# A nanobody interface on proteasome assembly chaperone 3

A phenylalanine on one of the target's helices marked the site studied here, a surface where nonpolar side chains lay among glutamates, lysines and arginines. The target was proteasome assembly chaperone 3 from Saccharomycetaceae, and the binder was a nanobody (VHH) of 113 residues. All structures and outcomes described here are model-based predictions, and none has been tested experimentally.

Target sequence: MFHRESTVELPSQLGGGELSVLAIHFTNQVLLQLRYNGELDTTFEVSRQGLGQLHQMGSNGELRDTMADYKAVSKLGNSDDAKLPVVCTQLAELVFRTVVDGIETFEPRNLLVTMSSKLWYHGSHDFETLMFVLKTIKQMYT

Starting nanobody: QVQLQESGGGLVQPGGSLRLSCAASGTTLRPLLMGWYRQAPGKERELVASISLGGYTYYAESVEGRFTISRDNVKNTLYLQMNSLKPEDTAMYYCRDGLDDSWGQGTQVTVSS

A model of the two together, with the target as the first chain:
């Protein structure tokens, strides 16, 4: 078990405010918190579909299942917002890819993400917000 | 560090089609999130479309149903298929690696009769 954490401010064009990111790594699961202005209100579980797809790592220098299907399921929170499962899948793609590309040889199959849904209230800026969050997470592992 | 090269722009009549390409080089890591932006004269750059490495897409409302973003993860190339072009689509089009502040040089699209 290990953890990574970072606290940053969102740019003002993305609504500003404090984003605190905590990632806790277990053998087969990662717990990720995206706390915005001190709040968390939504939980998703993201799991890989299919068995053994990551076991072909390194045959051509690439992770084959970086293109694999993920399933995102709401566990807590009352959201019909269709973009949240997509966001959660992209968080999983980054986190699982980062762990595999690092010094860890374990291939996590499960991400439990708890976040503030208010991060994603910016409409036309949702892509920029997602880029900022993904970049913040990536930088925790460098 | 990432070098981006756009191509495929040009002059086309309203209702026409173009396909833009963006080749990414200068790194061994494939970009996780890529997007197309456009900038008309005197206006701010705006996001047109984005796509993740896993294939999840986003489109601006003004282009949804007319534009299709895709990527070839083997060639590390991003595409934008632009159909039913309107004069309002006239702009310089740029690709971007979403996890880096890298921009391409842009390719001009001009829609006029």
């Amino acid at each position: 078990m290990f953890h990574r954490e970072s606290t940053v401010e969102l740019p003002s064009q993305l609504g500003g405010g404090e984003l605190s990111v905590l990632a806790i790594h277990f053998t087969n699961q990662v717990l990720l918190q995206l706390r915005y202005n001190g709040e968390l209100d939504t939980t998703f579980e993201v799991s890989r579909q299919g068995l053994g797809q990551l076991h072909q790592m390194g045959s051509n220098g690439e992770l084959r299942d970086t293109m694999a299907d993920y399933k995102a399921v709401s566990k807590l929170g009352n959201s019909d917002d269709a973009k949240l499962p997509v966001v959660c899948t992209q968080l999983a793609e980054l986190v699982f890819r980062t762990v595999v590309d690092g010094i860890e040889t374990f291939e996590p199959r499960n991400l439990l993400v708890t976040m503030s849904s208010k991060l994603w209230y910016h409409g036309s800026h949702d892509f920029e917000t997602l880029m900022f969050v993904l970049k913040t997470i990536k930088q925790m592992y460098t | 560090q990432v070098q981006l090269q756009e191509s495929g722009g040009g002059l086309v009549q309203p209702g026409g089609s173009l396909r833009l390409s963006c080749a990414a080089s200068g790194t061994t890591l494939r970009p996780l999130l890529m997007g197309w932006y456009r900038q008309a004269p005197g206006k701010e750059r705006e996001l047109v479309a984005s796509i993740s490495l896993g294939g999840y897409t986003y489109y601006a409302e003004s282009v949804e149903g007319r534009f299709t973003i895709s990527r070839d993860n083997v060639k590390n190339t991003l595409y934008l298929q632009m159909n039913s072009l309107k004069p309002e689509d006239t702009a310089m089009y740029y690709c971007r690696d979403g996890l880096d502040d890298s921009w391409g040089q842009g390719t001009q699209v001009t829609v006029s009769s």

Residues are numbered sequentially along each chain, with no antibody numbering scheme. All mutations were made in the binder, and each design was compared with the template, meaning the best design up to that point.

In the starting model, the binder's Leu33, Leu47 and Ser50 rested against that phenylalanine, target Phe127. CDR1 also reached target Glu93, Leu94 and Arg97, CDR2 lay along Val86 and Gln90, and CDR3 met Leu134 and Lys135.

## CDR1 and CDR3 on the helical face

Introduced into the binder, L32I/G98E gave an improved predicted affinity. In CDR1, Ile32 kept the leucine's contacts with target Glu93 and Leu94 and added Arg97. In CDR3, where glycine had only grazed target Met131, Glu98 packed against it and formed a salt bridge with Lys135, which binder Asp101 gave up. The pose shifted, bringing binder Leu33 onto target Leu134 and taking binder Leu47 off Phe127. Neither mutation could be credited alone, and both were carried forward.

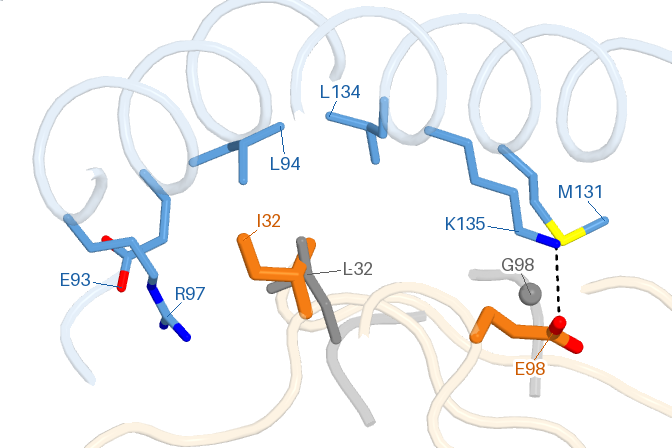
L32I/G98E, with old side chains in gray, new ones in orange, and target residues, including Glu93, Arg97, Met131 and Lys135, in blue. Each close-up shows one of several predicted models, with close polar atoms joined by dashes; the text counts only contacts that most of the models share.

## Binder position 53, beside target Met67 and Glu93

Introducing L53P brought a steep decline in predicted binding. Leu53 of CDR2 had lain against target Met67 and Glu93, whereas the proline variant could not be placed reliably on the target. Proline restricts the backbone and lacks an amide hydrogen, so it may have distorted the loop.

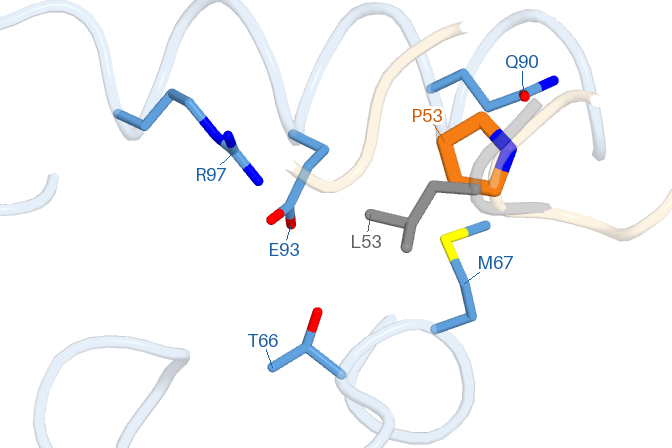
L53P laid onto the template's pose, near target Met67, Gln90 and Glu93.

The variant carrying L53A was predicted to be neutral for binding. Alanine only brushed target Met67, Gln90 and Glu93. Elsewhere, binder Arg30 gained contact with Met67 and binder Leu33 lost Leu134. The leucine's bulk apparently contributed little on balance, and the template was retained.

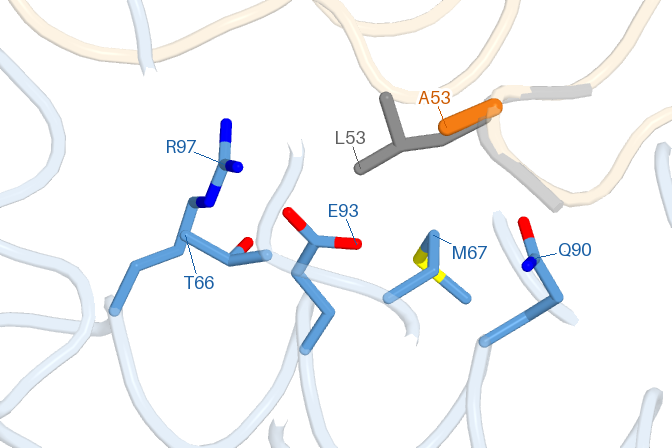
L53A beside target Met67, Gln90 and Glu93.

The binder with L53I was a far stronger predicted hit than the template. Isoleucine met the same target residues as leucine, Met67 and Glu93. At a distance, binder Arg96 no longer sat near the like charge of target Lys135, although binder Glu98 also lost its salt bridge to that lysine. These contacts did not readily explain so large a gain. Branching at the β-carbon may have fitted the surface better or steadied the loop. L53I joined the template.

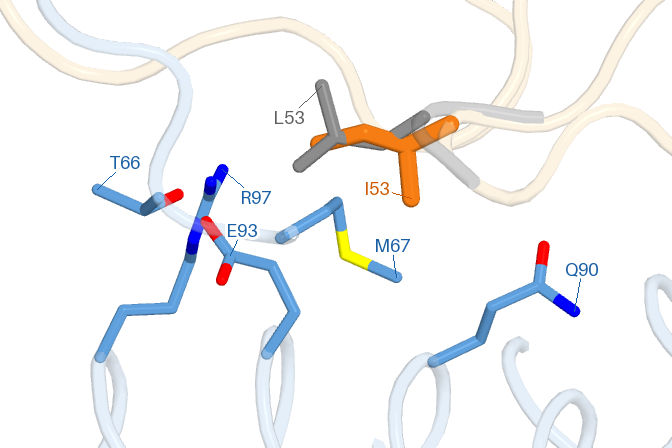
L53I beside target Met67, Gln90 and Glu93.

## CDR2 and its surroundings

With I51F/T57S in the binder, predicted affinity was severely compromised. Both original CDR2 residues had made marginal contact with target Phe127, and neither replacement touched the target consistently. Binder Ile53 gained a backbone hydrogen bond to Gln90 but left Met67, and binder Arg30 lost its bond to the backbone of target Arg64. Position 51 usually faces into a nanobody's fold, so a larger ring there may have displaced the loop, though the two mutations were not separated.

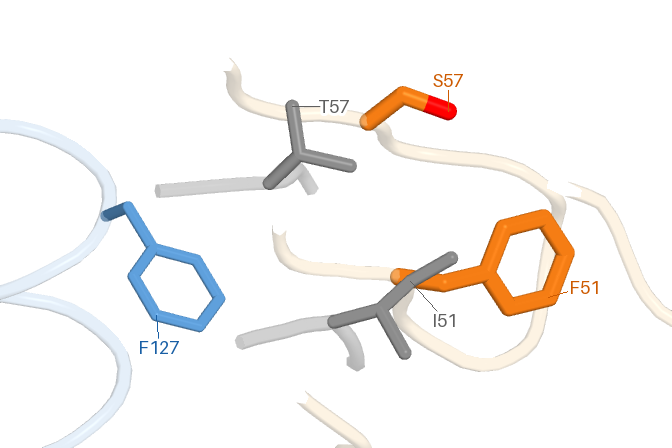
I51F/T57S near target Phe127.

Introducing G55L lowered predicted binding. Leucine, like the glycine before it, scarcely reached target Gln90. Binder Glu98 regained its salt bridge, but binder Thr28, Ser52 and Tyr56 lost contact with target Met57, Phe127 and Asp126, respectively. The added side chain gained no packing of its own and may have disturbed the turn in this template.

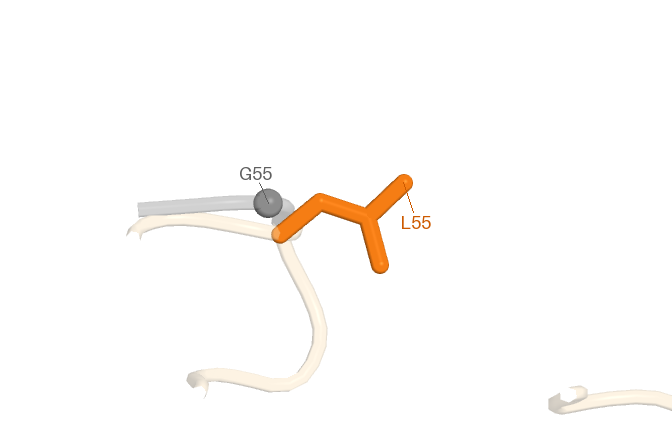
G55L, with no target residue close enough to be drawn.

The S52I variant was predicted to be strongly destabilizing for binding. Binder Ser52 had hydrogen-bonded to target Gln90 while lying against Phe127. Isoleucine touched both and reached Leu130, but had no hydroxyl to make the bond. The backbone of binder Gly54 also lost its bond to Gln90, and binder Leu33 left Leu134. Extra nonpolar contact seemed a poor exchange for a small polar residue in this space.

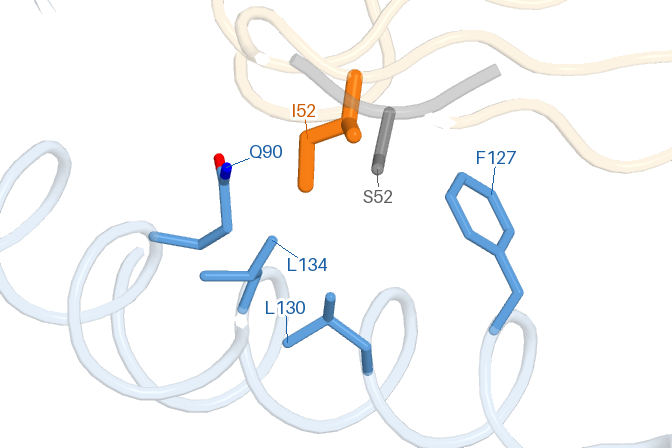
S52I among target Gln90, Phe127 and Leu130.

The binder with T28I/I53L was expected to be a much weaker hit than the template. In CDR1, Ile28 lost the contact that threonine had made with target Met57. Leu53 still met Met67 and Glu93 and added a backbone hydrogen bond to Gln90. Meanwhile, binder Arg30 and Arg96 sat near the like charges of target Arg97 and Lys135. Reversing L53I could account for much of the loss, leaving the effect of T28I unresolved.

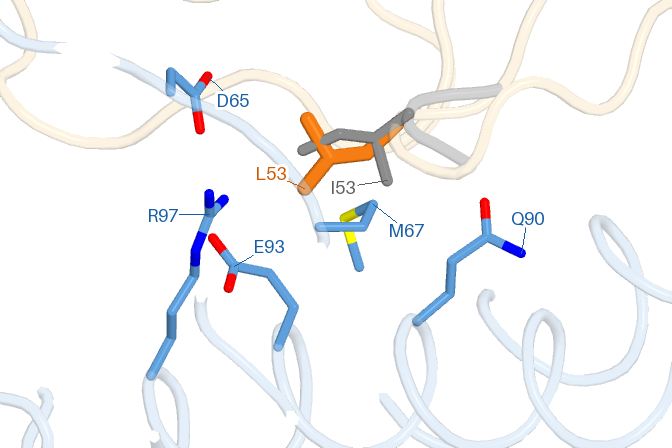
The I53L mutation beside target Met67, Gln90 and Glu93.

Introduced on its own, I53V conserved the predicted affinity. Valine kept the contact with target Met67 and packed against Gln90 in place of Glu93. Because valine is also β-branched, the result supported the inference that shape near the backbone mattered more here than length. The template kept Ile53.

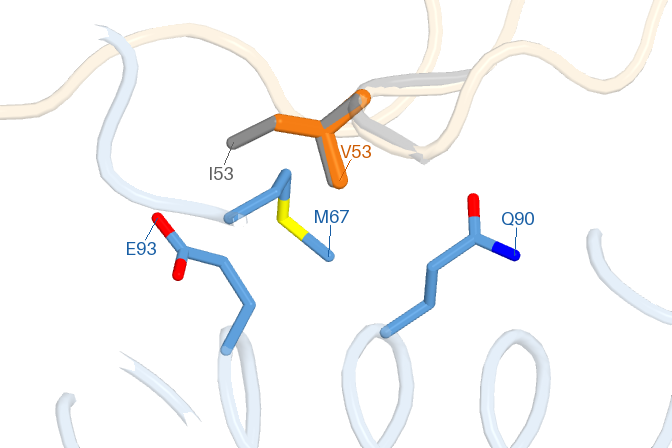
I53V beside target Met67, Gln90 and Glu93.

## The helix bearing target Phe127

Introducing I32L/E98L produced a large drop in predicted binding. Leu32 retained target Leu94 but lost Glu93 and Arg97. Leu98 kept the glutamate's contact with Met131, added Phe127 and made a backbone hydrogen bond to Lys135. The pose shifted, restoring the starting contacts of binder Leu47 and Asp101 while pulling binder Leu33 from Leu134 and Ser52 from Phe127. Binder Arg96 again approached Lys135, now without an acid at position 98 to offset it. Either mutation could have been responsible.

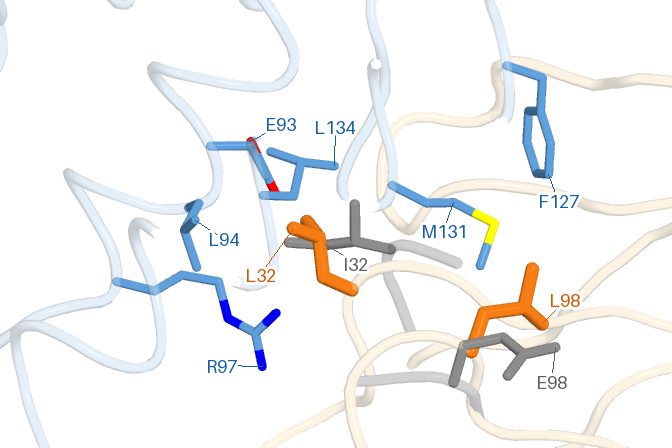
I32L/E98L with target Glu93, Leu94, Arg97, Phe127 and Met131.

The variant carrying L33G/S50L was predicted to be highly unfavorable for binding, and it yielded no dependable pose. Binder Leu33 had covered target Phe127, Met131 and Leu134, and Ser50 had sat against Phe127. Glycine probably left this nonpolar patch uncovered, and leucine may have crowded the ring, but the two effects could not be told apart.

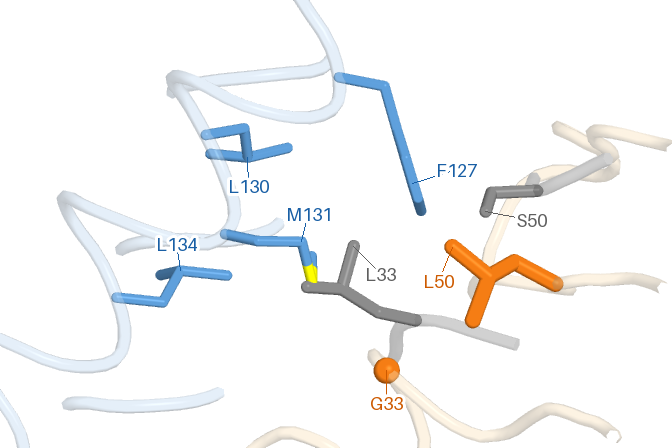
L33G/S50L against target Phe127, Met131 and Leu134.

The binder with Y58R was a stronger predicted hit than the template. Like tyrosine, this CDR2 arginine packed against target Phe127 and Glu128, while binder Thr28 and Glu98 lost their contacts with Met57 and Met131. A long, positively charged side chain plausibly suited an aromatic ring next to an acid, although this model showed no salt bridge to Glu128. Y58R was carried forward.

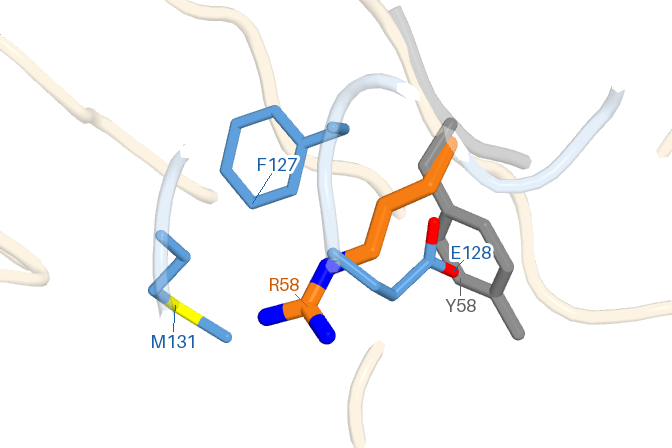
Y58R beside target Phe127, Glu128 and Met131.

## The rim and the CDR2 face

Placed in the binder, T27S left predicted affinity about where it had been. Threonine at this CDR1 position had only skimmed target Leu63, and serine made no persistent contact. The lost methyl group appeared to matter little, and the template was unchanged.

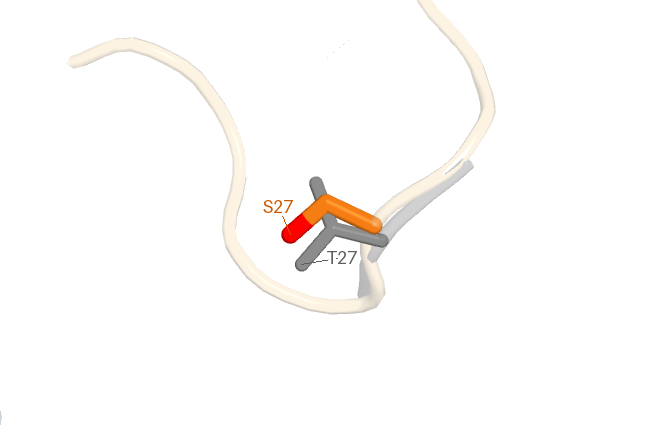
T27S, with no target residue near enough to be shown.

Introducing S52Y caused a sharp fall in predicted binding. Serine had fitted against target Phe127 and bonded to Gln90, whereas no credible complex emerged with tyrosine. Together with S52I, this suggested that the position had little room, even for a larger residue that retained a hydroxyl.

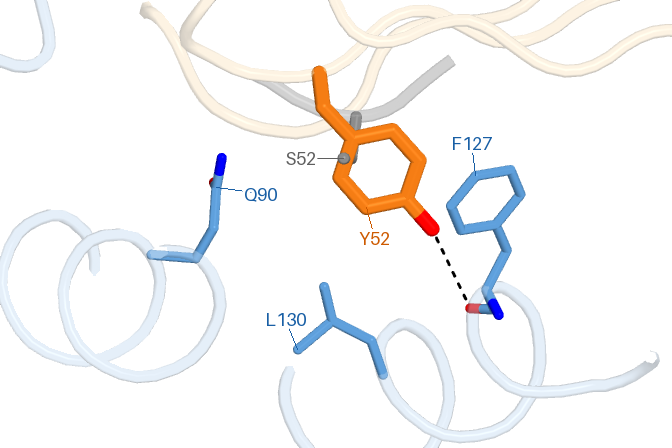
S52Y with target Gln90, Phe127 and Leu130.

The G55L/D100E variant was predicted to be roughly neutral for binding. Leu55 again made only glancing contact with target Gln90. In CDR3, Glu100 preserved the aspartate's salt bridge with target Lys138, although binder Leu99 lost its backbone hydrogen bond to that lysine. G55L alone had been unfavorable on an earlier template, so either D100E offset it or the newer background tolerated it. Neither mutation was kept.

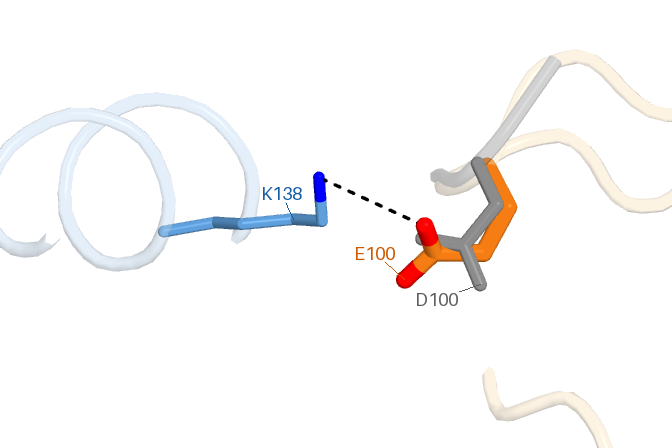
The D100E mutation beside target Lys138.

The binder with T27R/Y56H was a far weaker predicted hit than the template and had no well-defined pose. Binder Thr27 had been peripheral, but Tyr56 had hydrogen-bonded to the backbone of target Lys83 and nestled among Val86, Val87, Asp126, Phe127 and Leu130. The shorter, more polar histidine was the likelier cause, although a contribution from Arg27 could not be excluded.

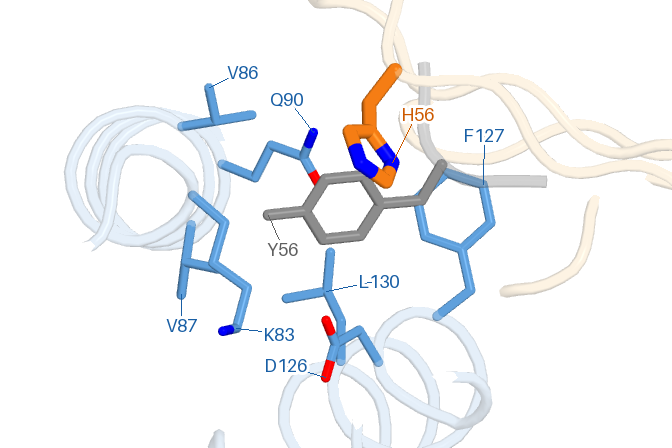
The Y56H mutation among target Lys83, Val86, Val87, Asp126, Phe127 and Leu130.

Introduced together, T28G/R30Y greatly reduced predicted affinity. Glycine gave up the threonine's faint contact with target Leu63. Tyr30 kept the backbone hydrogen bond to target Arg97 but lost the arginine's bonds to Thr66 and the backbone of Arg64. Binder Arg58 gained a salt bridge with Glu128, while Ser52 left Phe127. The missing hydrogen bonds offered one explanation, and added flexibility from glycine another.

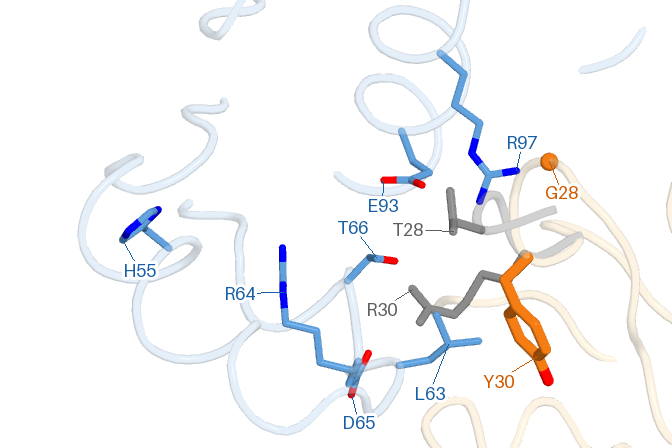
T28G/R30Y near target Leu63, Arg64, Thr66 and Arg97.

## The interface as a whole

The best design overall carried L32I/L53I/Y58R/G98E and was predicted to bind far better than the starting nanobody. Its interface was modelled with confidence and included framework residues Asn73, Val74 and Lys75 along the target loop from Glu62 to Asp65.

Final nanobody: QVQLQESGGGLVQPGGSLRLSCAASGTTLRPILMGWYRQAPGKERELVASISIGGYTRYAESVEGRFTISRDNVKNTLYLQMNSLKPEDTAMYYCRDELDDSWGQGTQVTVSS

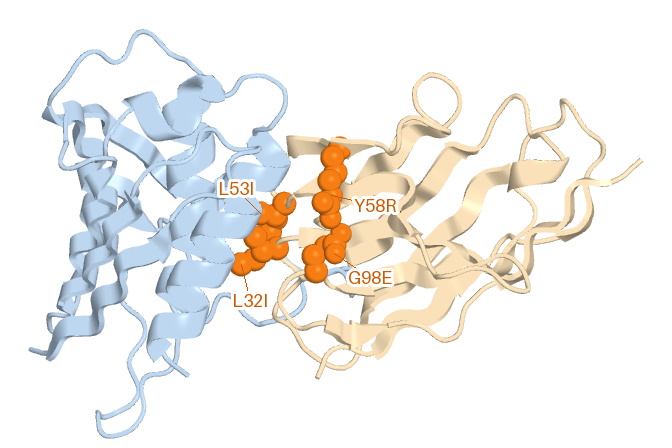
The final complex, with the target in pale blue, the binder in pale orange and the side chains that differ from the start as orange spheres.

The predictions favored a binder that surrounded target Phe127 with side chains of distinct sizes. The clearest preferences, each from single mutations, were a small polar serine at binder position 52 to bond with Gln90, a β-branched isoleucine or valine at 53 against Met67, and arginine at 58 beside Phe127 and Glu128.

Paired mutations gave less certain support to leucine at 33 over the nonpolar patch, a small residue at 50, tyrosine at 56 near Val86 and Leu130, arginine at 30 bonding to Arg64 and Thr66, and Ile32 together with Glu98. Either acid at binder position 100 paired with target Lys138.

The models disfavored bulk at 52, proline at 53 and the I51F/T57S pair. They also gave no reason to pursue added contacts for their own sake, since several designs gained a salt bridge or nonpolar packing and still lost predicted affinity.